# Minibinder variants against a DUF1491 family protein

The target is a DUF1491 family protein from Alphaproteobacteria.

Target sequence: MSEPRLKSEIWVKAHIRICMVAGAYAVVVRKGDPDAGDILLKLNDLAGGFEVLARATDAKGARVWLRVTGPAPVKEADAEAAIARRLSRDPDLWVIEIEDRARRAFLGDPIADTSLPPGGALR

Starting binder sequence: MSEKLRKKGEELDKIAFKLLEKLEKKFPGAAGDLQTLYYGFAYEKNTMPDEALEIVEIFIKFAEQLDPNDPILKKLKKVFYS

Predicted starting complex, target first:
């Protein structure tokens, strides 16, 4: 068994506090399962640019965040479509929006550099 | 009373940071969660509102799941529950 994981509600509560202390407004847009719901972060740069981050594991099984909207920011409609596609497959997801001009996410786990195709194998 | 709380918060932060550094190396898969909990309270160590104190207790319980007999954890518990 791998290391234990925080309950999702706890992680979300703590993360919002980190954002707010750093001056980045953060809010729960959609509440998911409090114990084990996965988490999507919607990053809003307040200038029409958005990114969406999702939890993943890399090829070594290490916890990472994946930039599911690709390497460049997208418009809000594209971010919302990416979120909707994931919600259609997993209705237990949390969605947290973070407003910050630099699209900072304040994460303890790294953001992976690679884009992965849908359904593709991790490297 | 407010000086007591500030002193307790500063002591909690000092011990919790040492514990964070040790546990994230020992349990790298939990490092992100440990960091989220620590930074969820540490910026408010001087005032320690009830919400921050709640997160400290969660940090303690999460650290217990990882390594219940760690001496830094035992010290942290002594300060928090005293």
């Amino acid at each position: 068994m791998s290391e234990p994981r925080l309950k999702s509600e706890i992680w979300v509560k703590a993360h919002i506090r980190i954002c707010m202390v750093a001056g980045a407004y953060a809010v729960v847009v959609r509440k998911g399962d409090p114990d084990a719901g996965d988490i999507l972060l919607k990053l809003n740069d307040l200038a029409g640019g958005f990114e969406v981050l999702a939890r993943a594991t890399d090829a070594k099984g290490a916890r990472v965040w994946l930039r599911v909207t690709g390497p460049a920011p997208v418009k809000e409609a594209d971010a919302e479509a990416a979120i909707a596609r994931r919600l259609s497959r997993d209705p237990d997801l949390w969605v947290i929006e973070i407003e910050d001009r630099a699209r900072r996410a304040f994460l303890g786990d790294p953001i992976a550099d690679t884009s992965l195709p849908p359904g593709g194998a991790l490297r | 009373m407010s000086e007591k709380l500030r002193k307790k918060g500063e002591e909690l932060d000092k011990i919790a940071f040492k514990l964070l550094e040790k546990l994230e190396k020992k349990f790298p898969g939990a490092a992100g969660d440990l960091q989220t909990l620590y930074y969820g309270f540490a910026y408010e160590k001087n005032t320690m509102p009830d919400e921050a104190l709640e997160i400290v207790e969660i940090f303690i319980k999460f650290a217990e799941q990882l390594d219940p007999n760690d001496p830094i954890l035992k010290k942290l518990k002594k300060v928090f529950y005293s």

Every structure and binding effect described here is a computer prediction, not a measurement.

1. What does Gly29→Asn do in the binder's second helix? Binding is expected to stay about the same. Glycine offers only backbone hydrogen bonds to target Glu3 and Arg63, whereas asparagine rests against both and hydrogen-bonds to the backbone of target Gly61 and Arg63. Losses elsewhere, including binder Gly40's bond to target Arg17, may offset this. The starting sequence remains the working design.

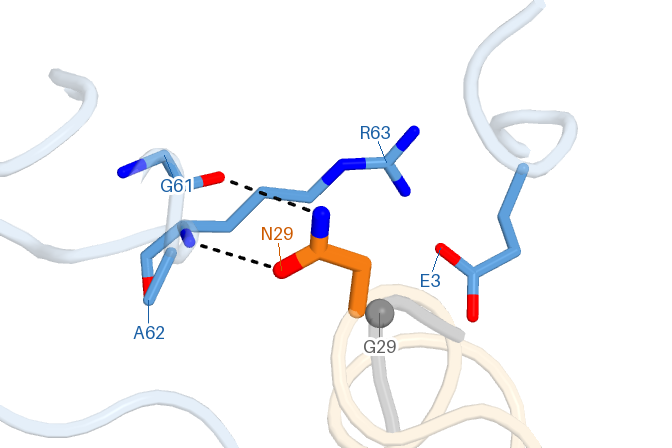
Gly29→Asn near target Glu3, Gly61 and Arg63, with the old residue gray, the new one orange and the target's residues blue. Each close-up shows one of several predicted models, with close polar atoms joined by dashes; the text goes by what most predictions agree on, which may be fewer bonds.

2. What if Gly29→Asn comes with Leu37→Ala and Glu44→Ile along the same helix? This candidate is expected to be a stronger binder and becomes the working design. Ala37 still meets target Leu6, while Ile44 replaces a salt bridge to target Arg17 with packing, which arginine's long side chain allows. Since Asn29 alone makes little difference, the gain probably needs at least one of the other substitutions.

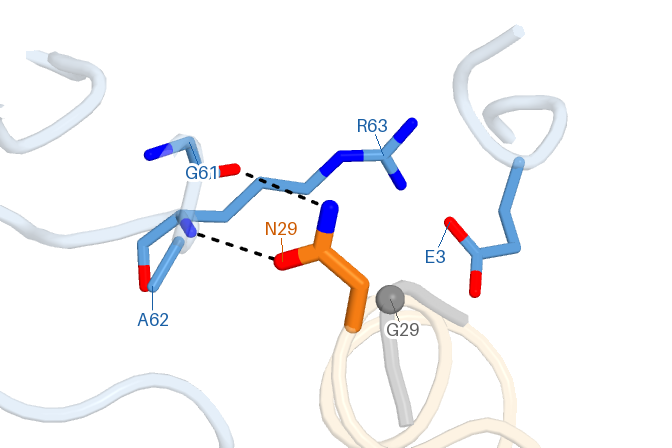
Gly29→Asn beside target Glu3, Gly61, Ala62 and Arg63.

3. How does Tyr43→Glu in helix 2 fare alongside Ile55→Thr and Leu66→Asp in helix 3? A much weaker binder is expected. In the working design, Tyr43 lies against target Ile18 and Val21, and Leu66 against target Glu3 and Pro4. Acids would plausibly suit neither spot, though the candidate cannot be placed reliably enough to check.

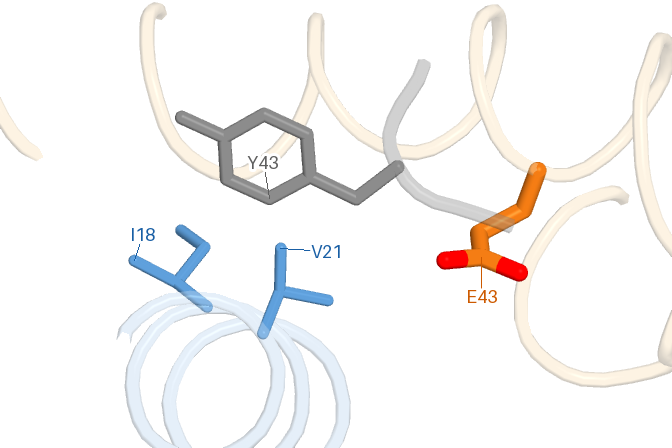
Tyr43→Glu, overlaid on the earlier pose, with target Ile18 and Val21.

4. What follows from Asn29→Lys, Gly32→Leu and Asp33→Val, early in helix 2? The result is expected to be a far weaker binder, and its position on the target is uncertain. Valine cannot reproduce Asp33's hydrogen bond to the backbone of target Leu6, and lysine would bring positive charge near target Arg63. Either could contribute, as could the bulk of Leu32.

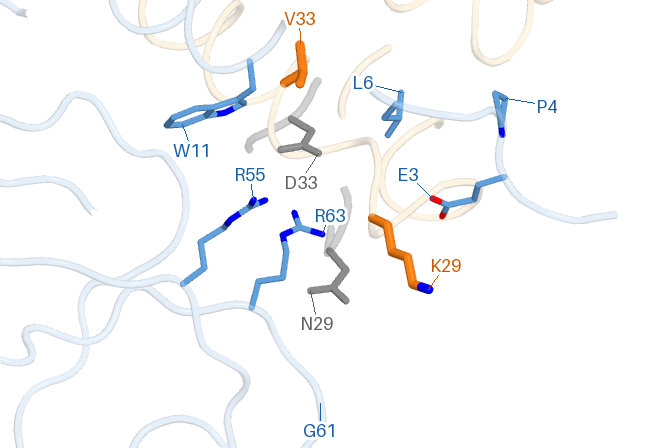
Asp33→Val and Asn29→Lys with target Leu6, Gly61 and Arg63.

5. What about Ala30→Tyr and Ala37→Val in helix 2, plus Met48→Phe in the following loop? Together they are expected to make a much weaker binder. The alanines sit against target Glu3 and Leu6 respectively, where larger side chains may fit poorly. With no trustworthy model of the complex, that remains a guess.

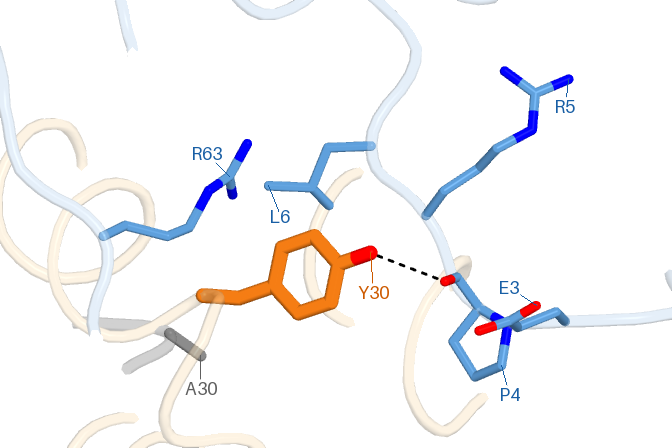
Ala30→Tyr among target Glu3, Pro4, Arg5 and Leu6.

6. How does Ala37→Val do with Tyr43→Arg and, in helix 3, Phe62→Tyr? This one is expected to be a weaker binder. It shifts on the target: Val37 meets target Ile18 instead of Leu6, Arg43 leaves target Ile18 and Val21, and Tyr62 gives up target Pro4 and Arg5 while reaching Ala14. Binder Asp33 also loses its bond to the target backbone, suggesting that the shift disturbs the wider fit.

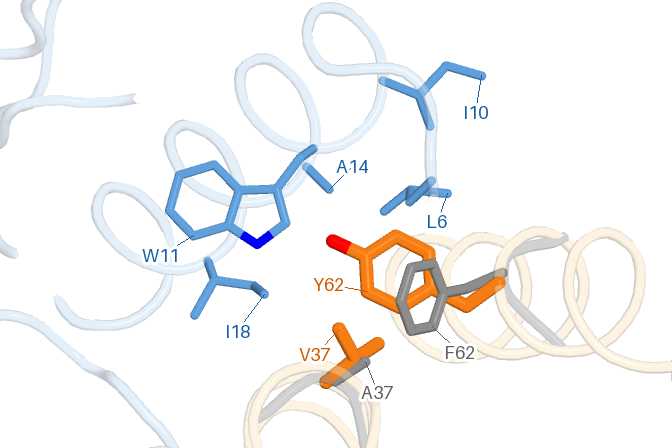
Phe62→Tyr and Ala37→Val near target Leu6, Ala14 and Ile18, with the old binder overlaid on the new pose.

7. What comes of Ala30→Gln and Tyr43→Lys in helix 2, with Val56→Ala in helix 3? A stronger binder is expected, and all three enter the working design. Gln30's amide hydrogen-bonds to target Glu3, which alanine only touched. Lys43 keeps contact with target Ile18, and position 56 has no lasting target contact before or after. Binder Asn29 also gains a hydrogen bond to target Glu3, and Asp33 a salt bridge to target Arg5. This richer polar network may explain the gain, though no substitution is tested alone.

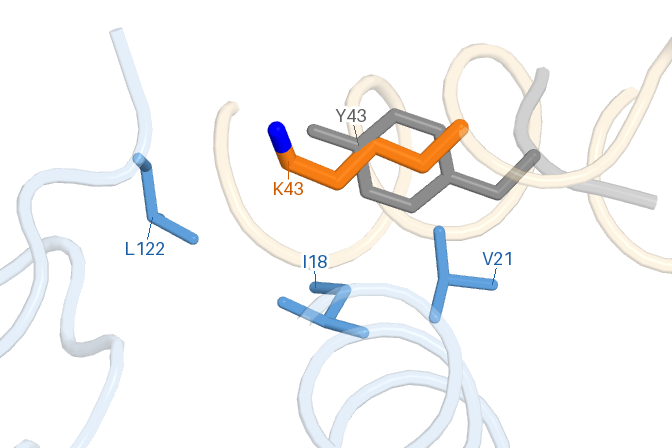
Tyr43→Lys with target Ile18, Val21 and Leu122.

8. Where do Gln30→Tyr, Met48→Glu and Leu66→Phe lead? The candidate is expected to be a much weaker binder. Tyr30 still bonds to target Glu3 and Phe66 still meets target Pro4, while Glu48 loses only a glancing contact with target Arg17. The cost may be indirect, since binder Asp33 loses its links to target Arg5 and the Leu6 backbone.

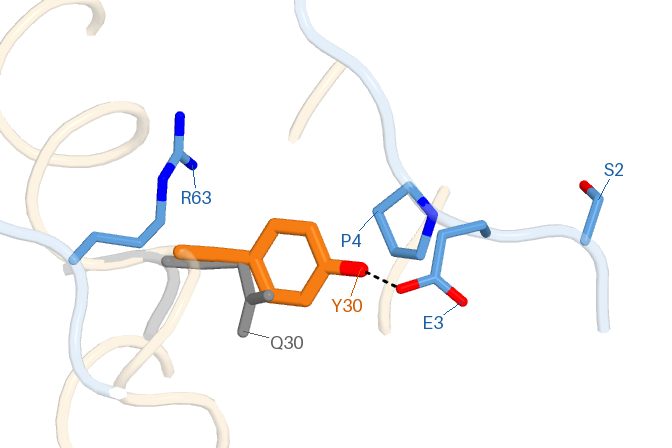
Gln30→Tyr beside target Glu3, Pro4 and Arg63.

9. What happens when Glu24→Gly in helix 1 joins Asn29→Gln and Lys43→Met? They are expected to give a far weaker binder. Glu24's salt bridge to target Arg123 disappears, and the longer Gln29 bonds to the backbone of target Gly61 instead of Glu3 and Arg63. Met43 covers target Ile18 and Val21, but that nonpolar packing apparently cannot compensate.

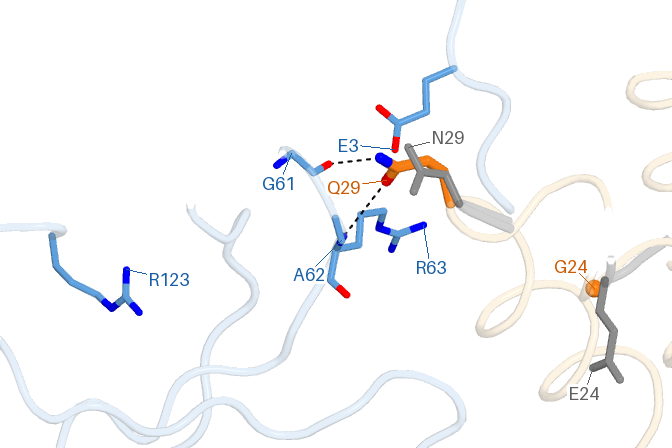
Asn29→Gln and Glu24→Gly with target Glu3, Gly61, Arg63 and Arg123.

10. How does helix 2 respond to Gln30→Met, Gly32→Lys and Lys43→Phe? The expectation is a much weaker binder, with no dependable binding arrangement. Methionine lacks the amide that bonds to target Glu3, and Lys32 may crowd target Gly108 and Asp109 despite its complementary charge. The separate effects are unknown.

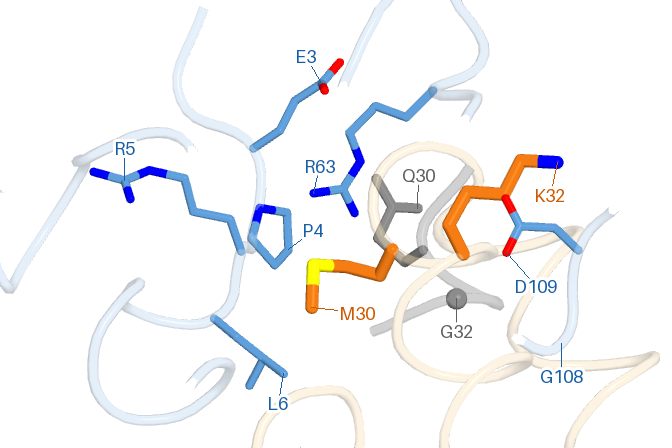
Gln30→Met and Gly32→Lys near target Glu3, Gly108 and Asp109.

11. What do Asn29→Asp and Tyr39→Trp in helix 2 do with Gln65→Val in helix 3? This combination is expected to be a far weaker binder. Its contacts are unresolved, but Asp29 could repel target Glu3, asparagine's hydrogen-bond partner. Tryptophan might also fit poorly where Tyr39 meets target Leu122 and Arg123.

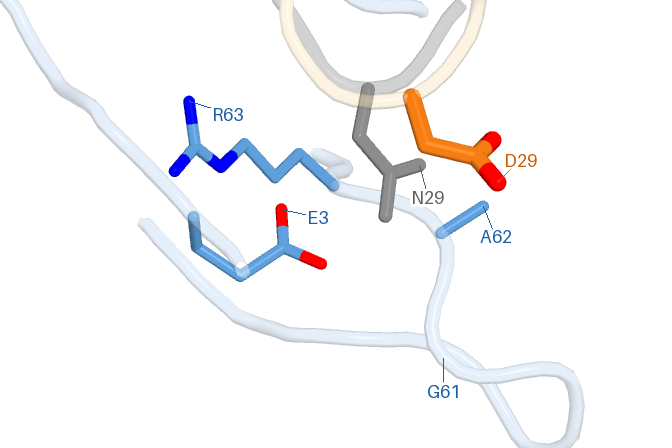
Asn29→Asp, superimposed on the earlier pose, near target Glu3 and Arg63.

12. And Asn29→His, Asp33→Arg and Lys43→Val, all in helix 2? A much weaker binder is expected here too. The working design's Asp33 pairs with target Arg5 and Arg63, so reversing its charge probably turns attraction into repulsion. No convincing complex emerges to separate this from the other changes.

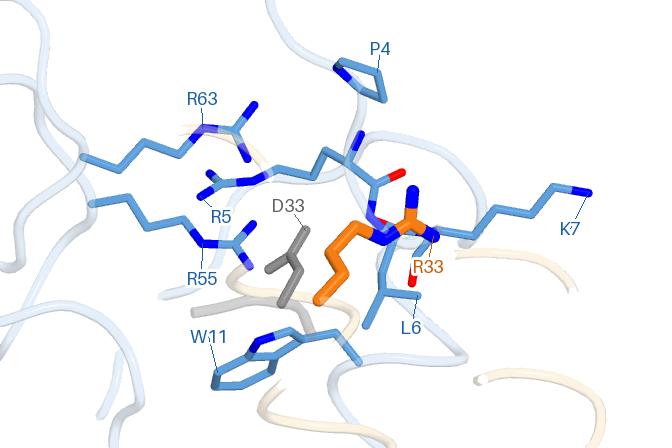
Asp33→Arg, placed on the earlier pose, among target Arg5, Leu6, Arg55 and Arg63.

13. What does Glu24→Trp do by itself in helix 1? It is expected to make a much weaker binder. Tryptophan forfeits the salt bridge to target Arg123 and finds no stable partner, while binder Tyr39 moves from target Leu122 and Arg123 to Ile18. The acid may therefore help hold the target's C-terminal end, which also fits the Glu24→Gly candidate.

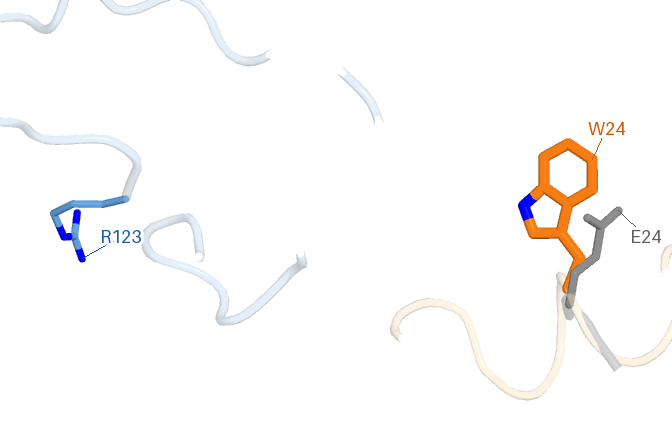
Glu24→Trp with target Arg123.

14. How do Gln30→His, Asp33→Trp and Ile44→Gln play out along helix 2? The candidate is expected to be a far weaker binder, and where it would sit is unclear. Tryptophan puts a bulky neutral ring where aspartate pairs with target arginines, and glutamine puts a polar group where isoleucine meets target Val21. Both are plausible costs.

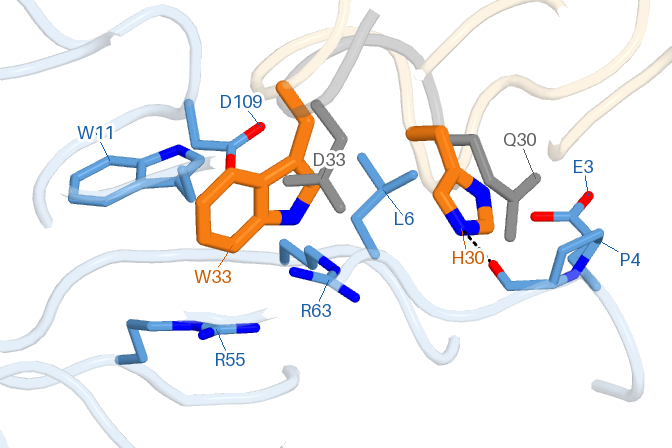
Asp33→Trp and Gln30→His with target Glu3, Leu6, Arg55 and Arg63.

15. What is the effect of Gln35→Tyr and Thr36→Tyr in the middle of helix 2, together with Gln65→Met? They are expected to yield a much weaker binder. Gln35 already rests on target Gly108 and Thr36 on target Trp11, so aromatic rings may lack room. The modelled complex is too uncertain to confirm this.

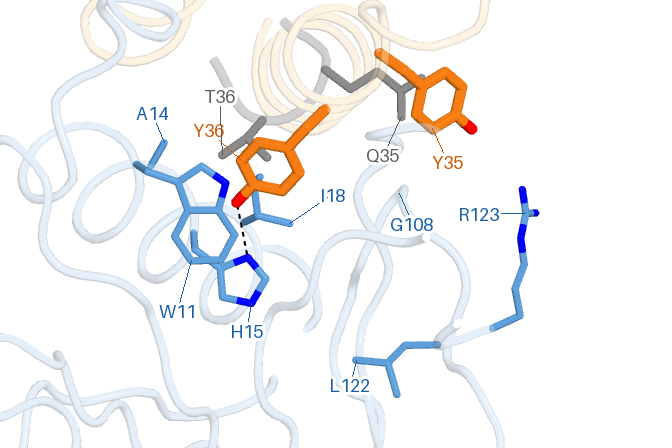
Thr36→Tyr and Gln35→Tyr near target Trp11, His15 and Gly108.

16. What does Ile58→Gly do by itself in helix 3? This candidate is expected to be a much stronger binder and becomes the working design. Isoleucine presses against target Ile10, whereas glycine only grazes target Leu6 and Ile10. Binder Thr36, Ala37 and Tyr39 gain packing against target His15, Leu6 and Ile18 respectively, although some other contacts lapse. Glycine usually costs helix stability, but removing bulk here may let helix 2 settle better onto the target.

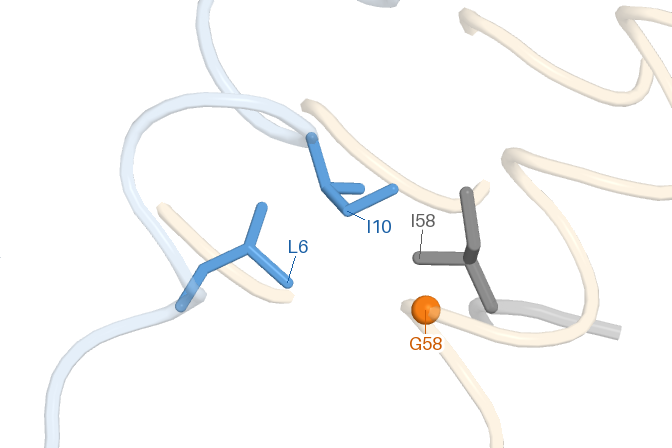
Ile58→Gly beside target Leu6 and Ile10.

17. What about Gly32→Ala and Asp33→Ser in helix 2, with Glu51→Lys in helix 3? A far weaker binder is expected. It docks differently, without Asp33's salt bridges to target Arg5, Arg55 and Arg63 or Glu51's to target Arg17. Ser33 has no consistent partner, and Lys51 lies against target Val21 and Ala22. Removing acids that face arginines is a likely cause.

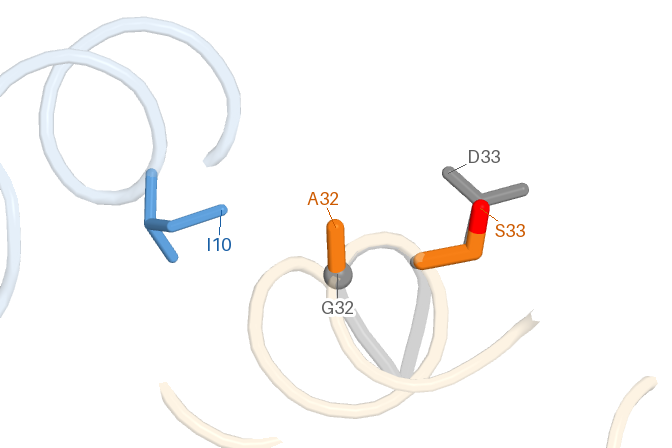
Asp33→Ser and Gly32→Ala with target Ile10, the old binder superimposed on the new pose.

18. How does Leu66→Tyr fare in helix 3? It is expected to leave binding about unchanged, so the working design keeps leucine. Tyrosine only brushes target Pro4, which leucine packs against, and binder Asn29 and Asp33 lose some polar contacts. New contacts from binder Phe27 and Gln30 to that proline may balance the losses.

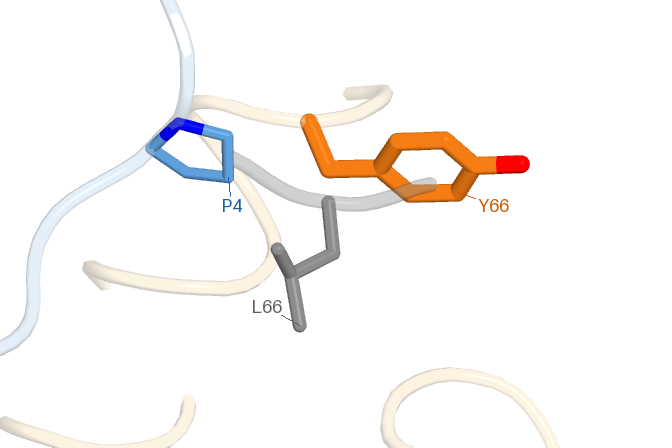
Leu66→Tyr next to target Pro4.

The best design overall is candidate 16, which is expected to be a much stronger binder than the start. It carries Gly29→Asn, Ala30→Gln, Leu37→Ala, Tyr43→Lys, Glu44→Ile, Val56→Ala and Ile58→Gly, and its interface is modelled with confidence.

Final binder sequence: MSEKLRKKGEELDKIAFKLLEKLEKKFPNQAGDLQTAYYGFAKIKNTMPDEALEIAEGFIKFAEQLDPNDPILKKLKKVFYS

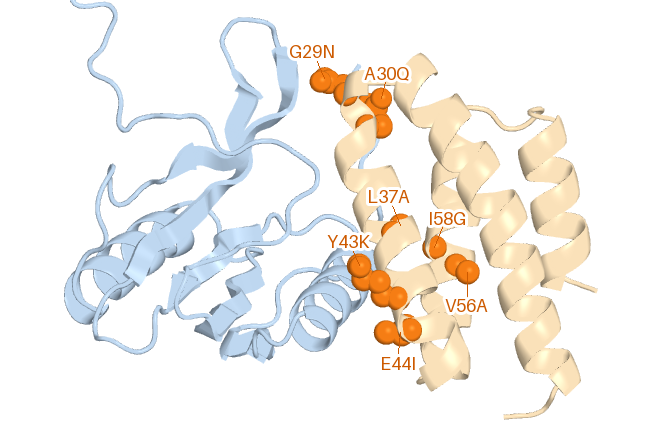
The whole final complex, with the target pale blue, the binder pale orange and side chains that differ from the start as orange spheres.

What does this target want from a binder? The predictions favor a polar cluster early in helix 2. Asp33 faces target Arg5, Arg55 and Arg63 and bonds to the Leu6 backbone, while the neutral amides Asn29 and Gln30 bond to target Glu3. Binder acids at 51 and 54 pair with target Arg17 and Lys13. Glu24 also appears worth keeping, although its salt bridge is not among the final model's contacts.

For packing, the predictions favor compact residues at binder positions 36 and 37, against target Trp11 and Leu6, and most clearly glycine over isoleucine at 58. Larger side chains surround these: binder Tyr39 and Lys43 on target Ile18, Ile44 on target Arg17, and Phe62 and Leu66 around target Pro4. The predictions disfavor replacing Asp33, enlarging Gly32, or placing aromatic rings at binder positions 30 and 36, though each of these warnings comes from candidates with several substitutions.